Researcher: The target is methylated-DNA--protein-cysteine methyltransferase from Bacillota, possibly just one domain of it.

Its sequence is: MFYRANYQSPLGKIVLLSDHQALYGVWFEQQRHFGANYNLDAASSSVPRILEQTQQWLDAYFAGQRPTSTKLVVKLMGTIFQRQVWTLIQQVPYGKCWSYQQLAVKLQQRYGHKTAPRAIGNAVGRNPLSVIIPCHRIVASNGNLTGYAGGLEKKRALLALEGWNQQLLQQDRIY

The starting minibinder is: MKNFNFELSERLEKILEEHGYGYEGELTIEIVFELLIGLGKDKKEELEKAKSEEEKKKIKENYRKRRNALIKFYQKRNQ

Predicted complex (target, then binder):
Amino acid sequence: MFYRANYQSPLGKIVLLSDHQALYGVWFEQQRHFGANYNLDAASSSVPRILEQTQQWLDAYFAGQRPTSTKLVVKLMGTIFQRQVWTLIQQVPYGKCWSYQQLAVKLQQRYGHKTAPRAIGNAVGRNPLSVIIPCHRIVASNGNLTGYAGGLEKKRALLALEGWNQQLLQQDRIY
Amino acid sequence: MKNFNFELSERLEKILEEHGYGYEGELTIEIVFELLIGLGKDKKEELEKAKSEEEKKKIKENYRKRRNALIKFYQKRNQ
């Protein structure tokens, strides 16, 4: 049984999805791949503890705090490759960025993948837990922001909240 | 200063004044983040002075109401 809640962020409405114990989805309402293949309209509007915890996590994040996600039980639904990519992205610290090339190197080192950049980009863009899995911290090797499922305006705002230079961000780059 | 459906602290009023809001400035997402950070600092200071769990609960509830009012005000102005 799935549960759904709305969260009002400064960047727009976020839709949350869980079962009774684990978080399955966090999406900006108009992002690419919104809701994945779930029937969000069939989900219950009751708010289990995991969705309350997620709302509290988001409150802390958007207040400029650095909440840890270790208390959030998540369920990553995707291909083995997608889950491996998302698991590595979870390691990118607050206020830091990795490049797609660094992510490719880490995938090869940990899982033996020699993967084309397009496949990595596709997996990054299908992140089921926006903000919580910090795909906004993945950029090009030259520092260009390139893309974000929620749009570059949201990526710039998230990186600005995390302390990156706003003048460079207005040029869609971090360096 | 413009009404956000709650009384602004001196901290929040200073943030708005420094950005010229209410004169020629607009409420940007960057200003909203500063206000949210400031609301969090106000909450922390109030919690440090709280004498009971009931006071702490009320402080947390008031924070959430003020946060939501600020976000709602911003969203109405910046469609």

Modeller: Every structure here is computed, and every statement about binding is a prediction drawn from a modelled interface, not a measurement.

Researcher: What happens when the binder takes Glu30Gly and Arg67Leu together?

Modeller: That design scores far below the start, which remains the incumbent. Glu30, in the binder's second helix, rests against the target's Gln166. Arg67, in the third helix, hydrogen-bonds to the target's Tyr7 and Gln8 backbone, lies against Tyr7 and forms a salt bridge with Asp59. After the swaps, no reliable complex emerges. Glycine tends to loosen helices and leucine's side chain cannot hydrogen-bond, so either could be responsible.

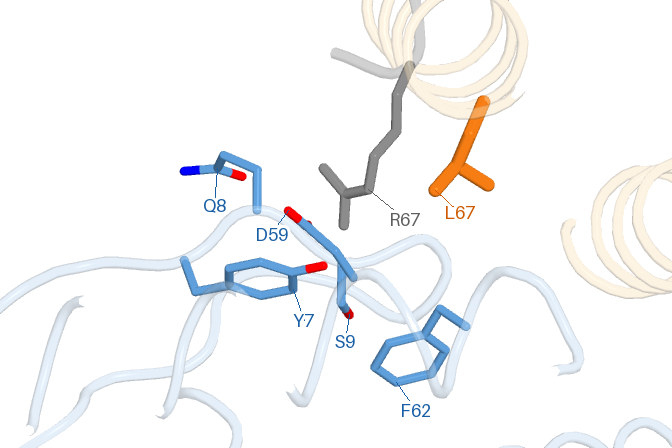
Arg67Leu near the target's Tyr7, Gln8 and Asp59, with the old side chain gray, the new one orange and target residues blue. Each close-up shows one of several predicted models, with close polar atoms joined by dashes; the description keeps to bonds found in a majority of the models.

Researcher: How about Arg67Ile with Gln75Tyr?

Modeller: This pair is predicted to bind much more weakly than the incumbent, and its placement on the target is uncertain. Isoleucine cannot supply arginine's polar contacts. Further along the third helix, Gln75 hydrogen-bonds to the backbone of the target's Ser9, and a bulky tyrosine may not fit the same geometry. Their effects cannot be separated.

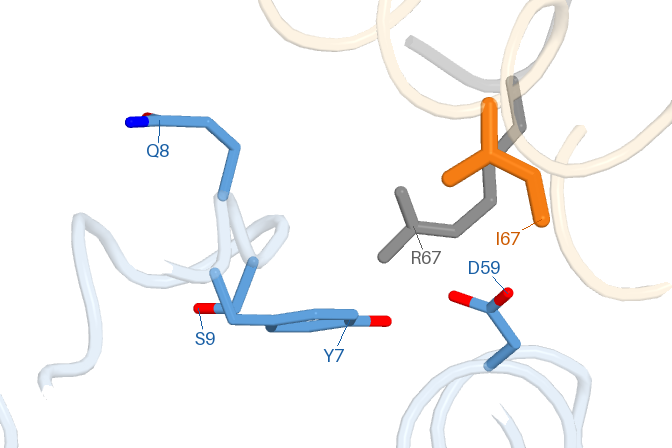
Arg67Ile beside the target's Tyr7, Gln8, Ser9 and Asp59.

Researcher: And Arg67Pro alone?

Modeller: It scores far below the incumbent, with no dependable binding arrangement. Here a single swap is enough. Proline cannot donate hydrogen bonds to the target's Tyr7 or Gln8, and it may also distort the third helix. All the replacements so far are nonpolar, which suggests this position needs a polar group.

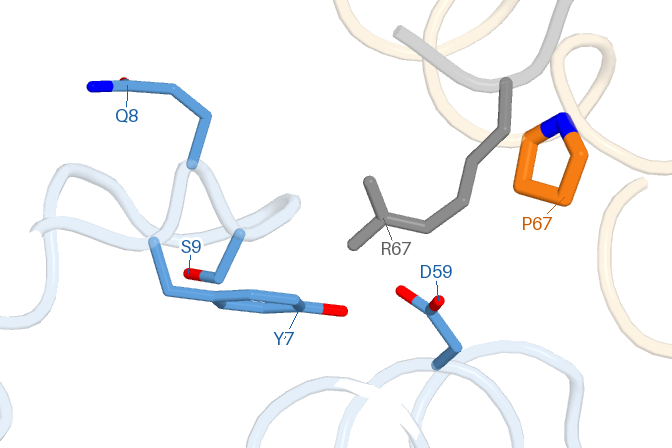
Arg67Pro with the target's Tyr7, Gln8, Ser9 and Asp59.

Researcher: What do Glu30Gln and Ile37Phe do?

Modeller: Together they score above the start, and both carry forward in a new incumbent. Gln30 leans on the target's Gln166 as glutamate did, now without the charge. Ile37, in the second helix, only grazes the target's Ala63 and Gly64, whereas phenylalanine settles against them. A larger side chain plausibly closes a gap beside those small residues, though the gain belongs to the pair.

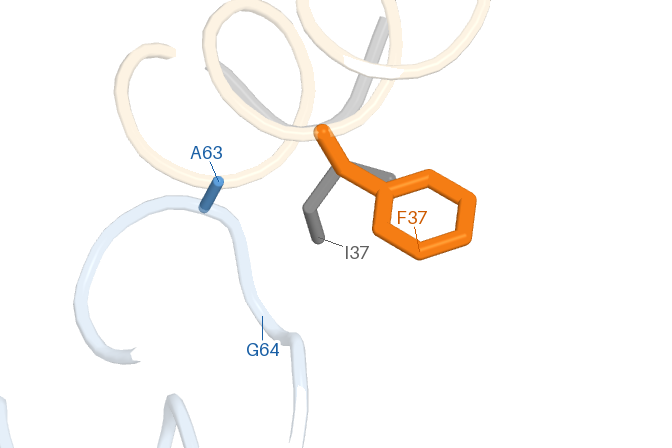
Ile37Phe next to the target's Ala63 and Gly64.

Researcher: How does Leu27Ile with Arg64Tyr compare?

Modeller: Predicted binding is weaker, so the incumbent stays. Position 27 is in a binder loop and has no lasting contact with the target as either residue. Arg64, in the third helix, forms a salt bridge with the target's Asp59, while tyrosine merely lies against it. A neutral ring may suit that acidic spot less well, but an indirect effect from the loop is also possible.

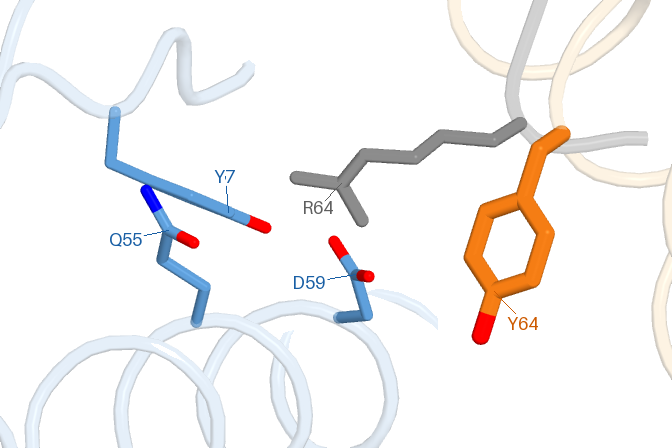
Arg64Tyr near the target's Tyr7, Gln55 and Asp59.

Researcher: What about Phe33Met?

Modeller: The design falls far below the incumbent, and the prediction cannot place it with confidence. Phe33 extends from the second helix onto a hydrophobic patch formed by the target's Pro10, Ala157 and Leu161. Methionine is hydrophobic too, but slimmer and more flexible. The patch seems to need the shape of the ring as well as its greasiness.

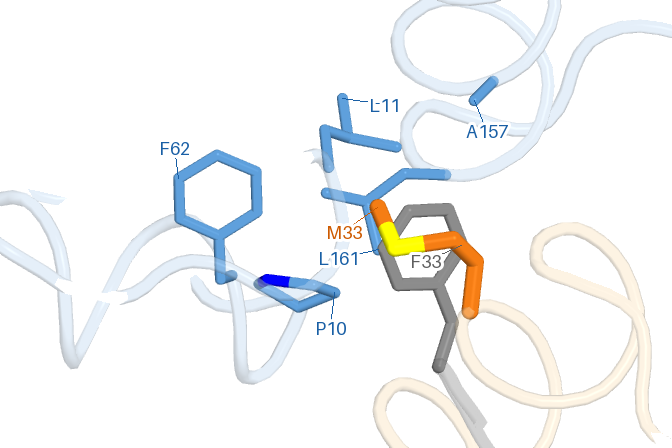
Phe33Met among the target's Pro10, Leu11, Phe62, Ala157 and Leu161.

Researcher: Where does Leu36Val land?

Modeller: Far below the incumbent, without a trustworthy complex. Leu36 sits one helical turn from Phe33 and also presses on the target's Pro10. Valine is shorter and branches close to the backbone, which helices tolerate less well. It probably either falls short of the proline or unsettles the helix.

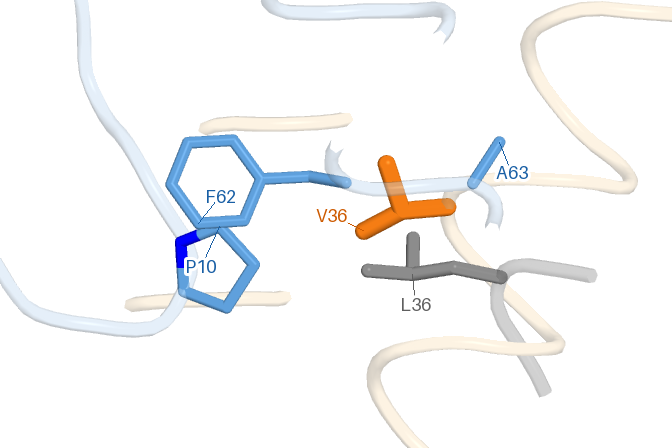
Leu36Val beside the target's Pro10, Phe62 and Ala63.

Researcher: Suppose the binder takes Asn3Glu and Val32Gly.

Modeller: It is then expected to bind much more weakly, and no convincing arrangement appears. Asn3 lies in a loop with no persistent target contact, and Val32 only brushes the target's Pro10, so contacts explain little of the drop. Glycine could destabilize the second helix, which carries Phe33 and Leu36, but neither swap is isolated.

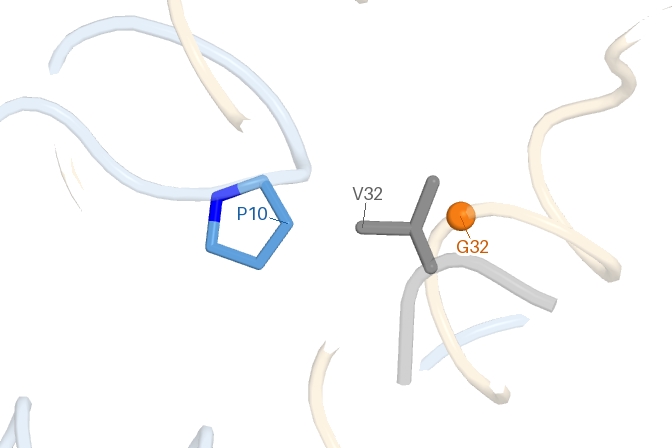
Val32Gly near the target's Pro10.

Researcher: What is the result for Leu36Phe?

Modeller: It scores below the incumbent. Where leucine contacts the target's Pro10, phenylalanine spreads over Gln8, Ser9 and Pro10, but the binder sits differently on the target. The ring may be too large for the original fit, so wider contact at one residue need not help the whole. With valine also losing, leucine looks well sized.

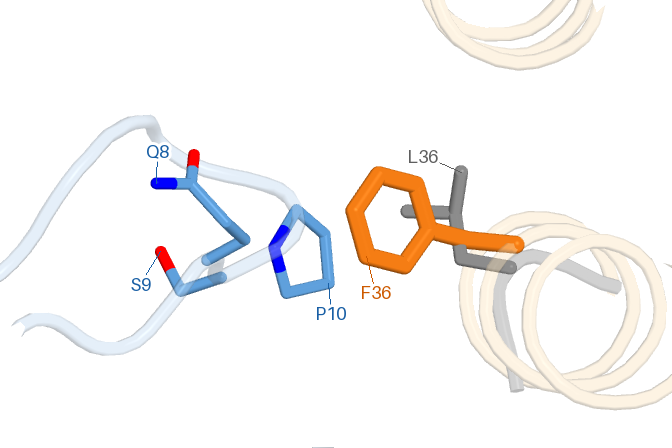
Leu36Phe by the target's Gln8, Ser9 and Pro10, with the old binder laid onto the new pose.

Researcher: And Gln30Asp combined with Phe33Glu?

Modeller: Much weaker binding is predicted, and the binder has no well-defined position. Glutamate would bring a charge to the target's Pro10, Ala157 and Leu161, which offer it no side-chain partner. Aspartate is shorter than glutamine and may miss the target's Gln166. Losing the ring is the likelier cause, given the methionine result, though both could contribute.

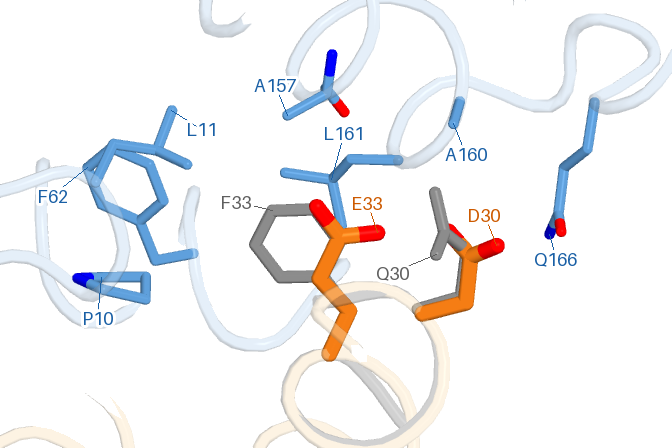
Phe33Glu and Gln30Asp laid onto the earlier design's pose, near the target's Pro10, Ala157, Leu161 and Gln166.

Researcher: How does Ile71Arg fare?

Modeller: It scores far below the incumbent. Ile71, in the third helix, fits against the target's Gln8, Ser9 and Pro10, where a strand runs into a loop. With arginine, the prediction finds no credible fit. A long, charged side chain is presumably hard to accommodate where a compact hydrophobic one lies close to the target.

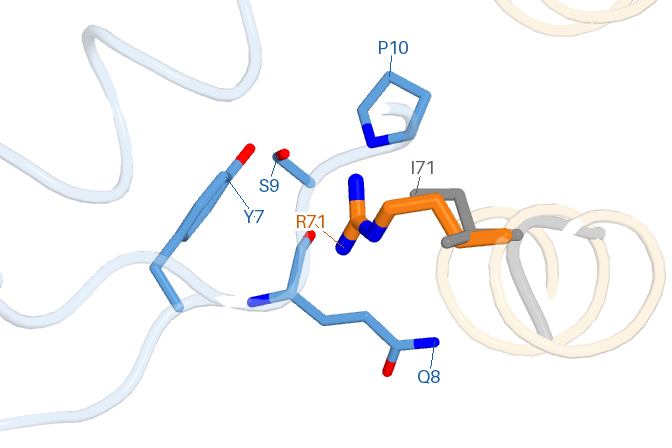
Ile71Arg laid onto the earlier design's pose, beside the target's Tyr7, Gln8, Ser9 and Pro10.

Researcher: What does Gln75His do?

Modeller: This design is predicted to bind more tightly and becomes the incumbent. Histidine keeps glutamine's hydrogen bond to the target's Ser9 backbone, adds one to the Pro10 backbone and rests against that proline. As a lone swap, it earns the credit. Its small polar ring seems to combine bonding and packing in a way that the larger tyrosine perhaps cannot.

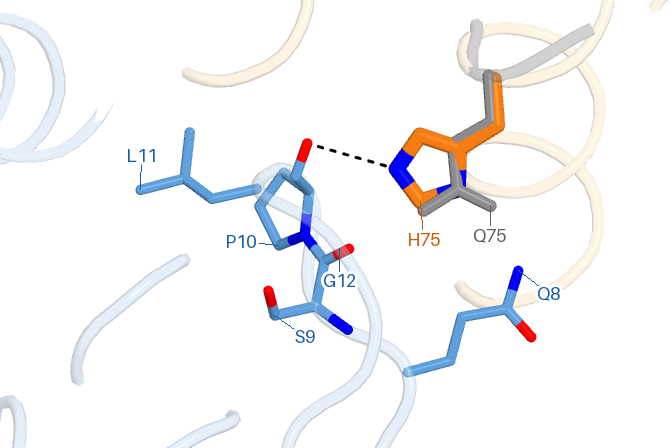
Gln75His along the target's Gln8, Ser9, Pro10, Leu11 and Gly12.

Researcher: What about Phe33Tyr together with Arg64Ala?

Modeller: They score far below the incumbent and leave the complex unresolved. Tyrosine keeps the ring but brings a hydroxyl to the hydrophobic patch around the target's Leu161, where it could clash or go unpaired. Alanine cannot form the salt bridge with the target's Asp59. This design alone cannot tell us which matters more.

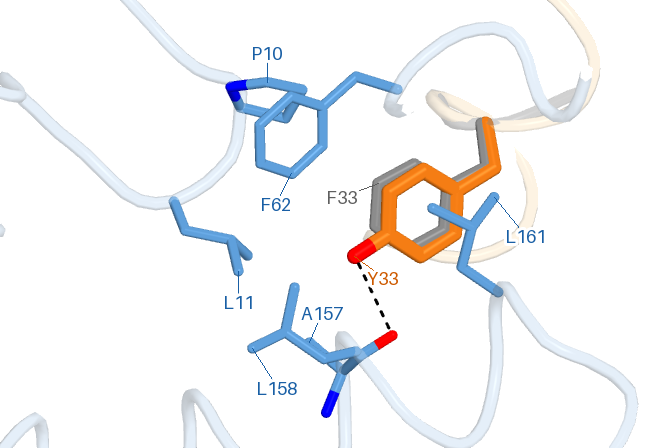
Phe33Tyr among the target's Pro10, Leu11, Phe62, Ala157, Leu158 and Leu161.

Researcher: And Arg64Lys by itself?

Modeller: It scores about level with the incumbent, which keeps its place. Lysine retains the positive charge but has no stable contact with the target's Asp59, and the binder's Ile71 loses touch with the target's Gln8. So this salt bridge appears dispensable. The earlier drops with tyrosine and alanine may reflect the missing charge or their accompanying swaps.

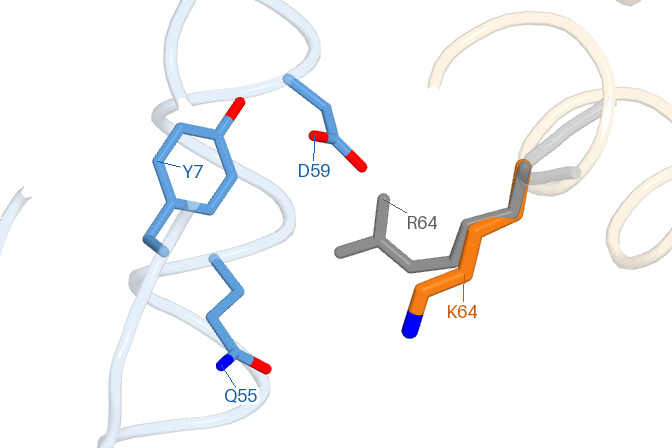
Arg64Lys near the target's Tyr7, Gln55 and Asp59.

Researcher: How do Phe37Asn and Arg67His perform together?

Modeller: They score above the incumbent, and both are kept. Asn37 still lies against the target's Ala63 and adds a hydrogen bond to its backbone, which phenylalanine's ring cannot make. His67 gives up arginine's contacts with the target's Tyr7 and Asp59 but preserves the hydrogen bond to the Gln8 backbone. That may be what leucine, isoleucine and proline lack. Elsewhere, the binder's Val32 now sits against Pro10 and its Leu36 reaches Phe62, while Phe33 leaves Ala157. This suggests a small resettling, and neither swap can claim the gain alone.

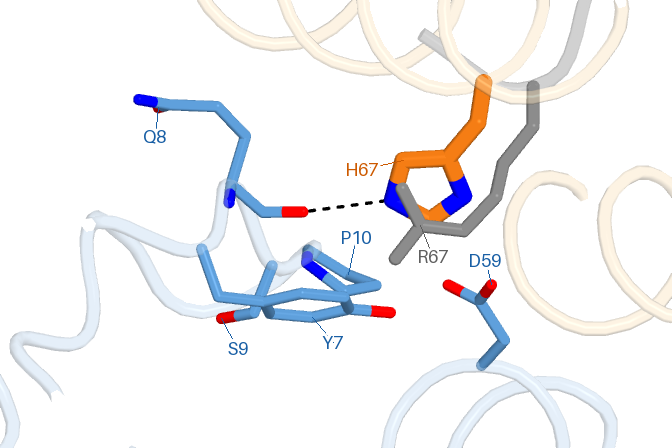
Arg67His beside the target's Tyr7, Gln8, Ser9, Pro10 and Asp59.

Researcher: Which design is best overall?

Modeller: The one just described. Relative to the start it carries Glu30Gln, Ile37Asn, Arg67His and Gln75His, and it is predicted to bind far more tightly, with a confidently modelled interface.

Its sequence is: MKNFNFELSERLEKILEEHGYGYEGELTIQIVFELLNGLGKDKKEELEKAKSEEEKKKIKENYRKRHNALIKFYHKRNQ

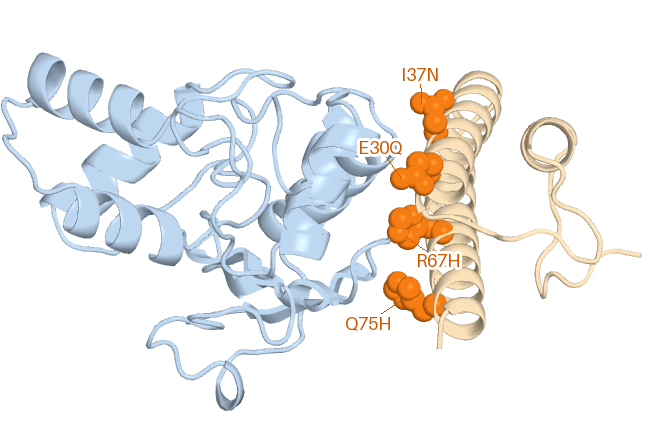
The whole final complex, with the target pale blue, the binder pale orange and the side chains that differ from the start as orange spheres.

Researcher: So what does this target want from a binder?

Modeller: The predictions favor a close hydrophobic fit around the target's Pro10, supplied by the binder's Ile29, Val32, Phe33, Leu36 and Ile71. Shape appears to matter: phenylalanine at 33 also reaches the target's Leu161, leucine at 36 reaches Phe62, and isoleucine at 71 fits along Gln8 and Ser9.

Around that core, they favor hydrogen bonds, mostly to the target's backbone: His67 to Gln8, His75 to Pro10 and Asn37 to Ala63, with Gln30 bonding to Gln166. Support is clearest for His75, since the others arrive in pairs. At binder position 64, arginine and lysine do about equally well.

They disfavor replacing Phe33, shrinking or enlarging Leu36, putting arginine at 71 and making 67 nonpolar. Glycine in the second helix also looks risky, although it appears only alongside other swaps.